The surface that the binder covers is a largely nonpolar patch of strands and loops, together with a C-terminal tail that ends in two glycines. It belongs to a sulfur transfer protein from Ralstonia, and the binder is a helical miniprotein of 93 residues. Nothing here is measured: the structures and all effects on binding are a prediction model's estimates, presumably sensible ones.

Target sequence: MARTLRRARIARTCFAMTLNVTLNDLSLALPAGSTLADAIAFVTTTAAPQLQIAPPFAASVNGDFVPKARHAQHALRSGDRIALVQPVVGG

Starting binder: SEEEERVRRKLRYYRRGFRELRRLARYYLRRARDPHSRRVRRYRRYFRRFRRRLRRLERSDDEDEIARLIDELDDDVLRLTFDTWVLKKELRQ

Predicted structure:
């Protein structure tokens, strides 16, 4: 049983409003108004090796798939659960 | 031409995806706890859409339609990837 990610809390807290979401096993603190695209960009620049995930991947919020074209328009809320999943087809 | 080669590569990718997703679907859907659940019905609906769009891409000569279908099929593969992952998780409990 391999656990590839340690539970990590990455918090970028400012005094303004923040959103607290999860992405796979990571807890993220993101600025208010962040979208799914923002969360993905944040983790790919700060935690990609820990996630062991490379594009393309499927993304969902709260168990609902979000098409790639909608990532930038999908507003996040505190408590949202984001999952990134590798495709069944290699490449 | 470069465009024709790109489309041919995409077709190979989607055909592989179709075969793998069909194999995984047969395995997980046969073993689903509730074969009539909303999740199973949704999976079957999206799989049919994927298949329909792939067949349309194979027949299309319209460059605008081809580009649109490729965008849609890329998302279809990812959606079915996610739905298969969910079915797999539900089987494992």
């Amino acid at each position: 049983m391999a656990r590839t990610l340690r539970r990590a809390r990455i918090a970028r807290t400012c005094f303004a409003m923040t959103l607290n979401v999860t992405l796979n096993d990571l807890s993220l603190a993101l600025p208010a108004g962040s979208t799914l695209a923002d969360a993905i960009a944040f983790v790919t620049t700060t935690a990609a090796p820990q996630l062991q995930i490379a594009p393309p991947f499927a993304a969902s919020v709260n168990g609902d798939f979000v098409p790639k074209a909608r990532h930038a328009q999908h507003a996040l809320r505190s408590g949202d659960r984001i999952a990134l999943v590798q495709p069944v087809v290699g490449g | 031409s470069e465009e024709e080669e790109r489309v041919r590569r995409k077709l190979r990718y989607y055909r592989r995806g179709f075969r793998e997703l069909r194999r995984l679907a047969r395995y997980y859907l046969r073993r689903a706890r509730d074969p009539h659940s909303r999740r199973v019905r949704r999976y079957r609906r999206y799989f049919r859409r994927f298949r329909r769009r792939l067949r349309r891409l194979e027949r299309s000569d319209d460059e605008d339609e081809i580009a649109r279908l490729i965008d849609e099929l890329d998302d279809d593969v990812l959606r079915l990837t996610f739905d298969t992952w969910v079915l797999k998780k539900e089987l494992r409990q």

At the start, the binder's third helix lays L78, R79, F82 and W85 across the patch around target F65 and V85, while its first helix meets V88 and V89 of the target's tail. Each candidate makes one substitution in the parent sequence, the best binder up to that point.

The first candidate carries Y27R, at a first-helix tyrosine that has no lasting contact with the target. Computed binding stays about level. The arginine finds no steady partner either, which probably explains the indifference. Elsewhere, binder R16 gains a hydrogen bond to the backbone of target G90, and binder T81 stops packing against target V88. The substitution is not kept.

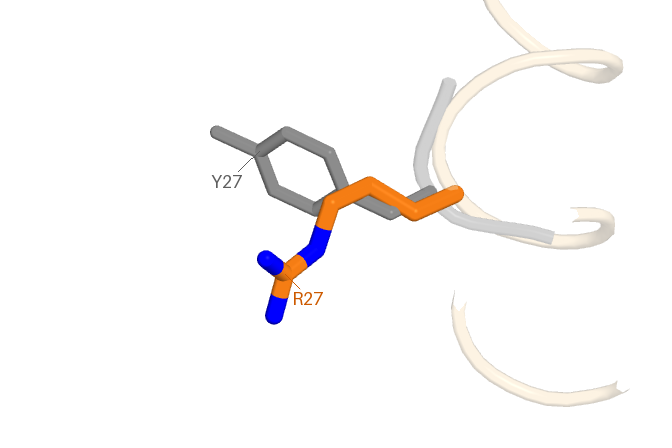
Y27R, with no target residue near enough to draw; in the close-ups the old side chain is gray, the new one orange and target residues blue. Here and below, any dashes link polar atoms that lie close in one sampled model; only those that persist from model to model count as bonds in the text.

F82K puts a lysine in place of the third-helix phenylalanine that lies over target S60, G63 and F65. Predicted affinity falls sharply. The model can no longer place the binder with confidence, so the lysine's contacts are unknown. An aromatic ring plausibly suits this patch because it covers a broad area without the cost of burying a charge.

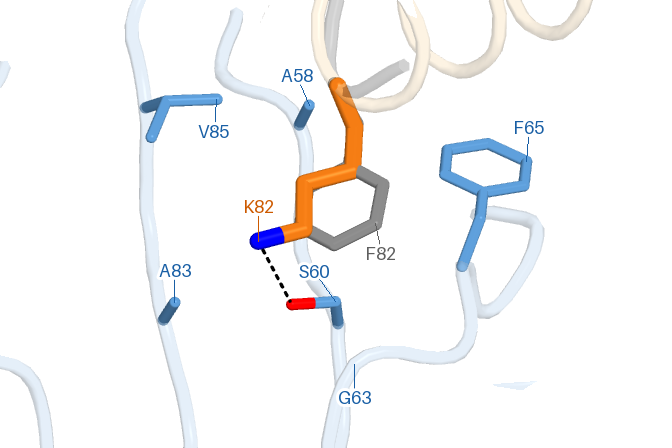
F82K, with target A58, S60, G63, F65, A83 and V85.

In the first helix, R16K exchanges the arginine resting against target V89 for another long, positive residue. The change is predicted to be tolerated, without advantage. Lysine also reaches V89, suggesting that either hydrocarbon stem can serve, though binder T81 loses its packing with target V88. The parent sequence keeps arginine.

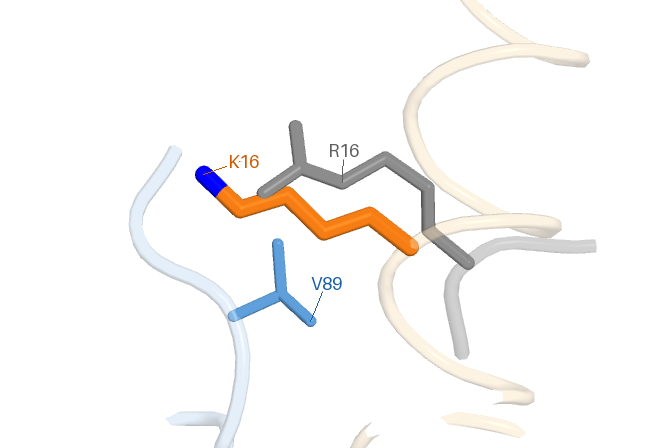
R16K beside target V89.

R79V replaces a third-helix arginine that leans on target F65. This candidate is disfavored by the calculation. Valine still touches F65, so the contacts alone do not explain the result. Its short, branched side chain may cover the ring less well, and it is generally less suited to a helix.

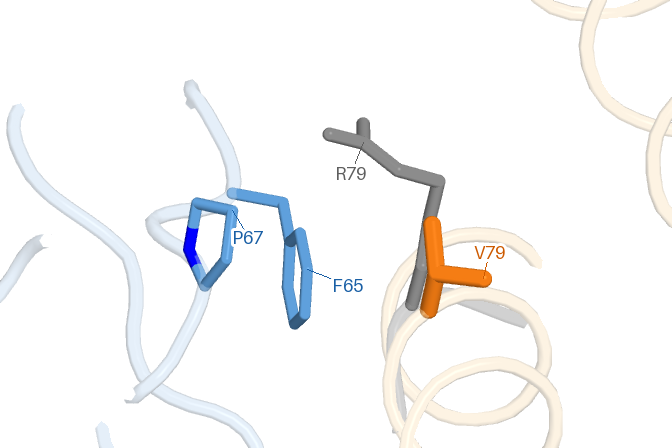
R79V, with target F65 and P67.

G17A adds a methyl group to a first-helix glycine that only grazes target V89. Computed binding goes up, and the candidate becomes the parent sequence. Alanine makes equally marginal contact with V89, but the neighboring binder R16 now hydrogen bonds to the backbone of target G90. Because alanine favors a helix far more than glycine does, it may steady this segment while remaining small enough to fit beside the tail.

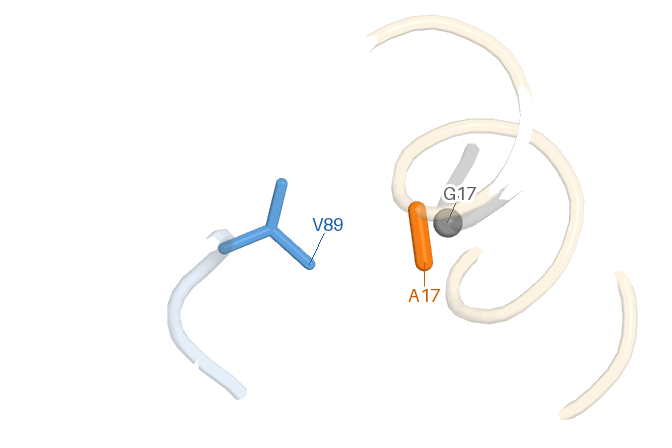
G17A next to target V89.

One turn away, Y13L substitutes leucine for a tyrosine that, in the new parent sequence, spans target V89, G90 and G91. By the model, the candidate is less likely to bind. Leucine retains V89 and G91 but misses G90. Binder R16 also loses its hydrogen bond, and binder E20 and L78 part from target V89 and P87, respectively. A flat ring may hold the flexible, glycine-rich tail in place better than a branched side chain can.

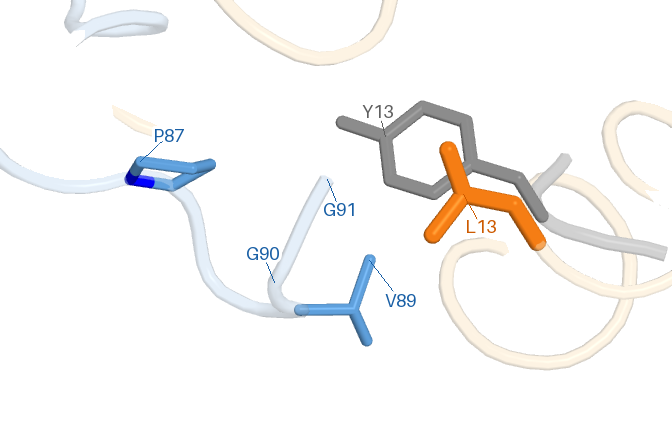
Y13L, with target P87, V89, G90 and G91.

L78Q introduces an amide in the third helix, where leucine sits among target F57, A58, F65 and P87. The substitution is predicted to be severely damaging. Glutamine keeps only A58 and F65. The likely difficulty is that a polar group must shed water to enter this nonpolar hollow and receives little in return.

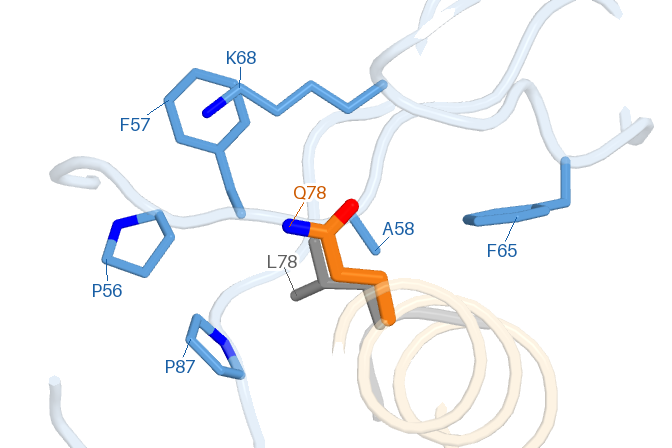
L78Q among target P56, F57, A58, F65, K68 and P87.

E63P alters a glutamate near the beginning of the third helix that does not regularly meet the target. Predicted affinity hardly moves, and the parent sequence stands. Proline likewise stays off the interface, and is probably accommodated because a helix's first turn does not need the backbone NH that proline lacks.

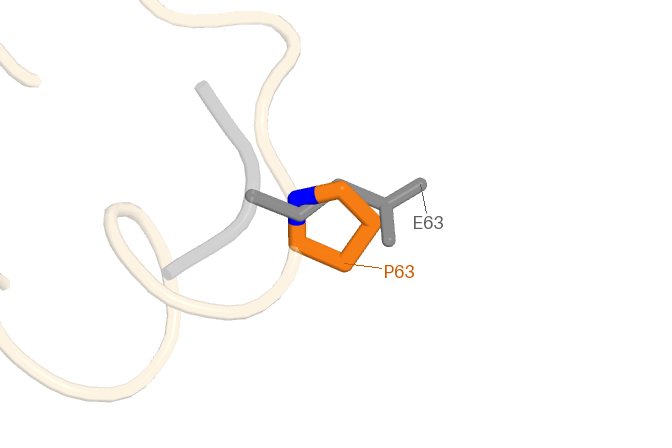
E63P, with no target residue within drawing distance.

T81S removes a methyl group from the third-helix threonine that touches target P87 and hydrogen bonds to the backbone of target V88. Predicted affinity rises greatly, and S81 joins A17 in the parent sequence. Serine makes the same two interactions, so the gain is not evident from the contacts. One possibility is that the smaller residue relieves crowding against the tail while preserving the hydroxyl group.

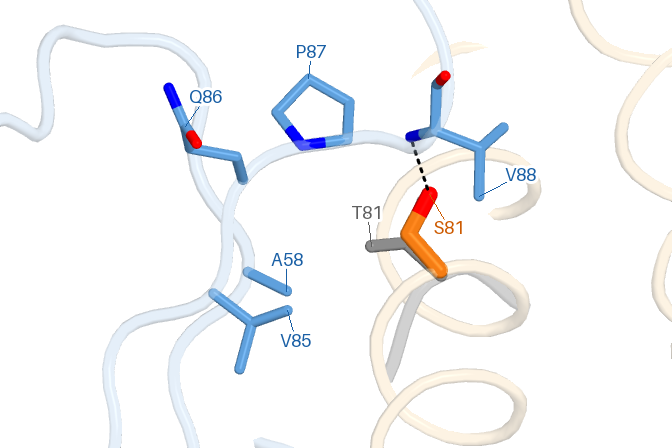
T81S, with target A58, V85, Q86, P87 and V88.

R53D reverses the charge of a second-helix arginine that has no consistent partner on the target. The calculation shows no real preference, and arginine is retained. Aspartate has no such partner either, so charge at this position seems to matter little to recognition.

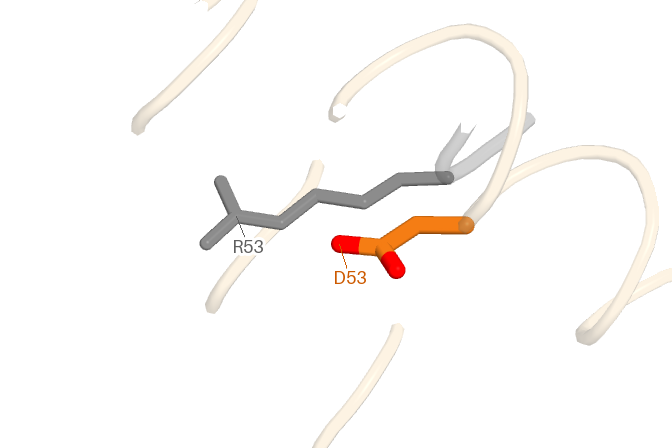
R53D, with no target residue close enough to appear.

With L78M, methionine replaces the leucine now surrounded by target P56, F57, A58, F65 and P87. Computed binding is essentially unchanged. Methionine keeps all of these but F57, and binder D75 gains a hydrogen bond to the backbone of target K68. A flexible nonpolar chain of similar volume appears to fill the hollow adequately, although leucine remains in the parent sequence.

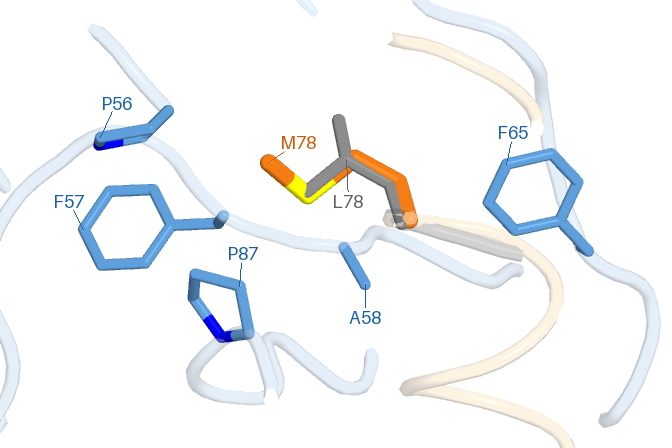
L78M among target P56, F57, A58, F65 and P87.

Near the far end of the third helix, E90A shortens a glutamate that lies outside the steady interface. The candidate is about as likely to bind as the parent sequence, by the model, and is not carried forward. Alanine forms no lasting contact, so there is presumably little to gain or lose here.

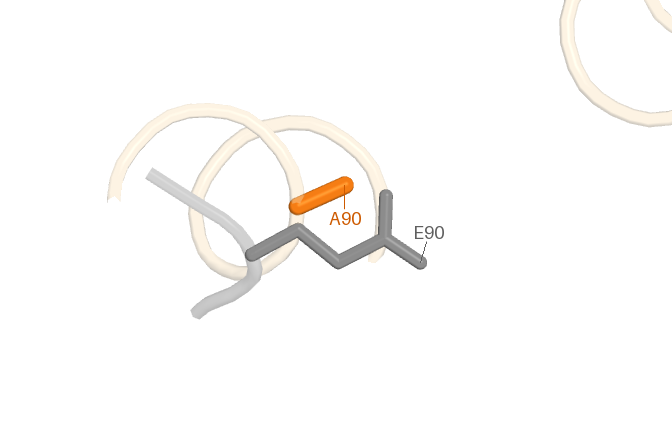
E90A, with no target residue in range to be drawn.

L78N places a short amide where leucine meets target P56, F57, A58, F65 and P87. Computed binding goes down steeply. Asparagine reaches only A58 and F65, as glutamine does, which again suggests a mismatch between a polar group and a nonpolar site. Binder D75 gains its hydrogen bond to the backbone of target K68, but this evidently does not compensate.

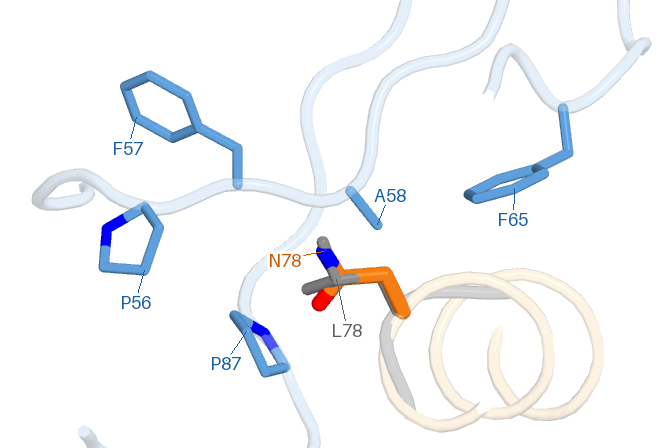
L78N, with target P56, F57, A58, F65 and P87.

E20H changes a first-helix glutamate that lies along target V88 and V89. Predicted affinity falls. Histidine touches V89 alone. The flexible methylene groups of glutamate may fit against both valines in a way that a rigid ring cannot, though the lost negative charge could also contribute.

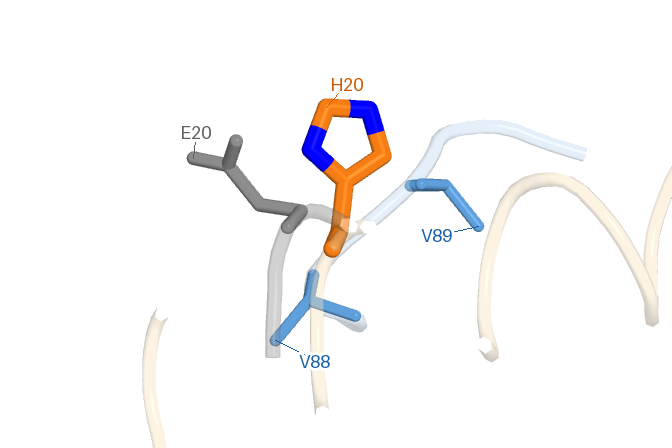
E20H beside target V88 and V89.

L78W brings an indole ring to the leucine's place among target P56, F57, A58, F65 and P87. It is strongly disfavored by the calculation. Tryptophan touches all the same residues, so no lost partner accounts for the outcome. Set beside methionine and the two amides, it suggests that the hollow selects for size and shape as well as nonpolar character.

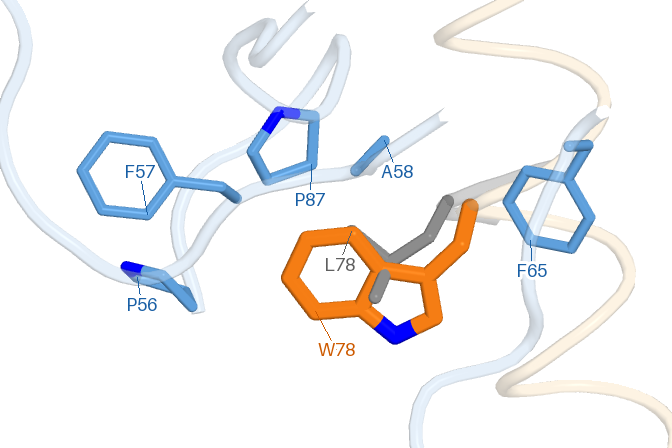
L78W amid target P56, F57, A58, F65 and P87.

Y13M trades the tyrosine covering target V89, G90 and G91 for methionine. The substitution is predicted to be damaging. Methionine holds only V89, binder R16 loses its hydrogen bond to target G90, and binder E20 and L24 separate from target V89 and V88, respectively. As with leucine, the losses spread beyond the substituted position, consistent with tyrosine helping to position the whole tail.

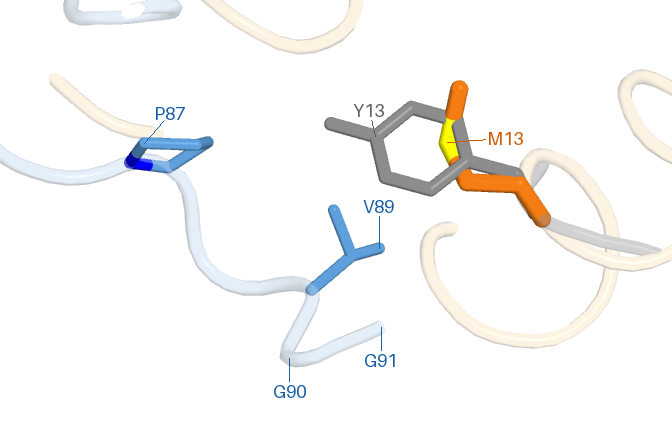
Y13M, with target P87, V89, G90 and G91.

A17L enlarges the first-helix alanine that just brushes target V89. By the model, this candidate is much less likely to bind. Leucine makes fuller contact with V89, and binder T84 now meets target V88, so added contacts are no guarantee of a better prediction. The bulkier side chain may push the tail out of its preferred position.

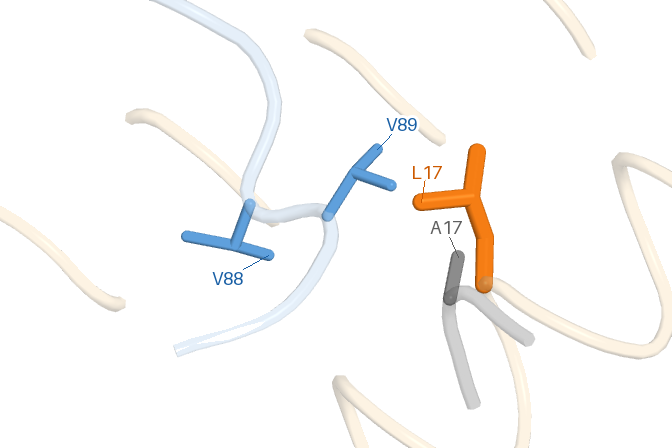
A17L next to target V88 and V89.

The best design overall combines G17A and T81S, and its predicted affinity is far above that of the starting binder. Its interface is modelled with confidence.

Final binder: SEEEERVRRKLRYYRRAFRELRRLARYYLRRARDPHSRRVRRYRRYFRRFRRRLRRLERSDDEDEIARLIDELDDDVLRLSFDTWVLKKELRQ

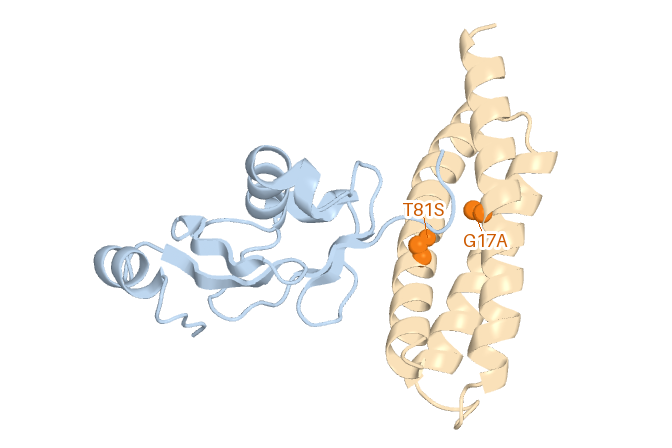
The final complex, with the target pale blue, the binder pale orange and the side chains introduced by G17A and T81S as orange spheres.

Against this target, the predictions favor a binder that covers the nonpolar patch with one helix and supports the tail with another. In the binder's third helix, position 78 calls for a medium-sized nonpolar residue, leucine or methionine, in the hollow by target A58, F65 and P87. Phenylalanine is preferred at 82 and arginine at 79, both against target F65. Position 81 does best with serine, which hydrogen bonds to the backbone of target V88 with minimal bulk.

Along the tail, the calculation favors tyrosine at binder position 13, arginine or lysine at 16, alanine at 17 and glutamate at 20. Binder L21 and L24 against target V88, and binder W85 against target A83 and V85, complete the modelled interface but are untested, while the substitutions at outlying positions 27, 53, 63 and 90 make little computed difference. The predictions weigh most heavily against amides or tryptophan at 78, lysine at 82 and leucine at 17, and also against leucine or methionine at 13, histidine at 20 and valine at 79.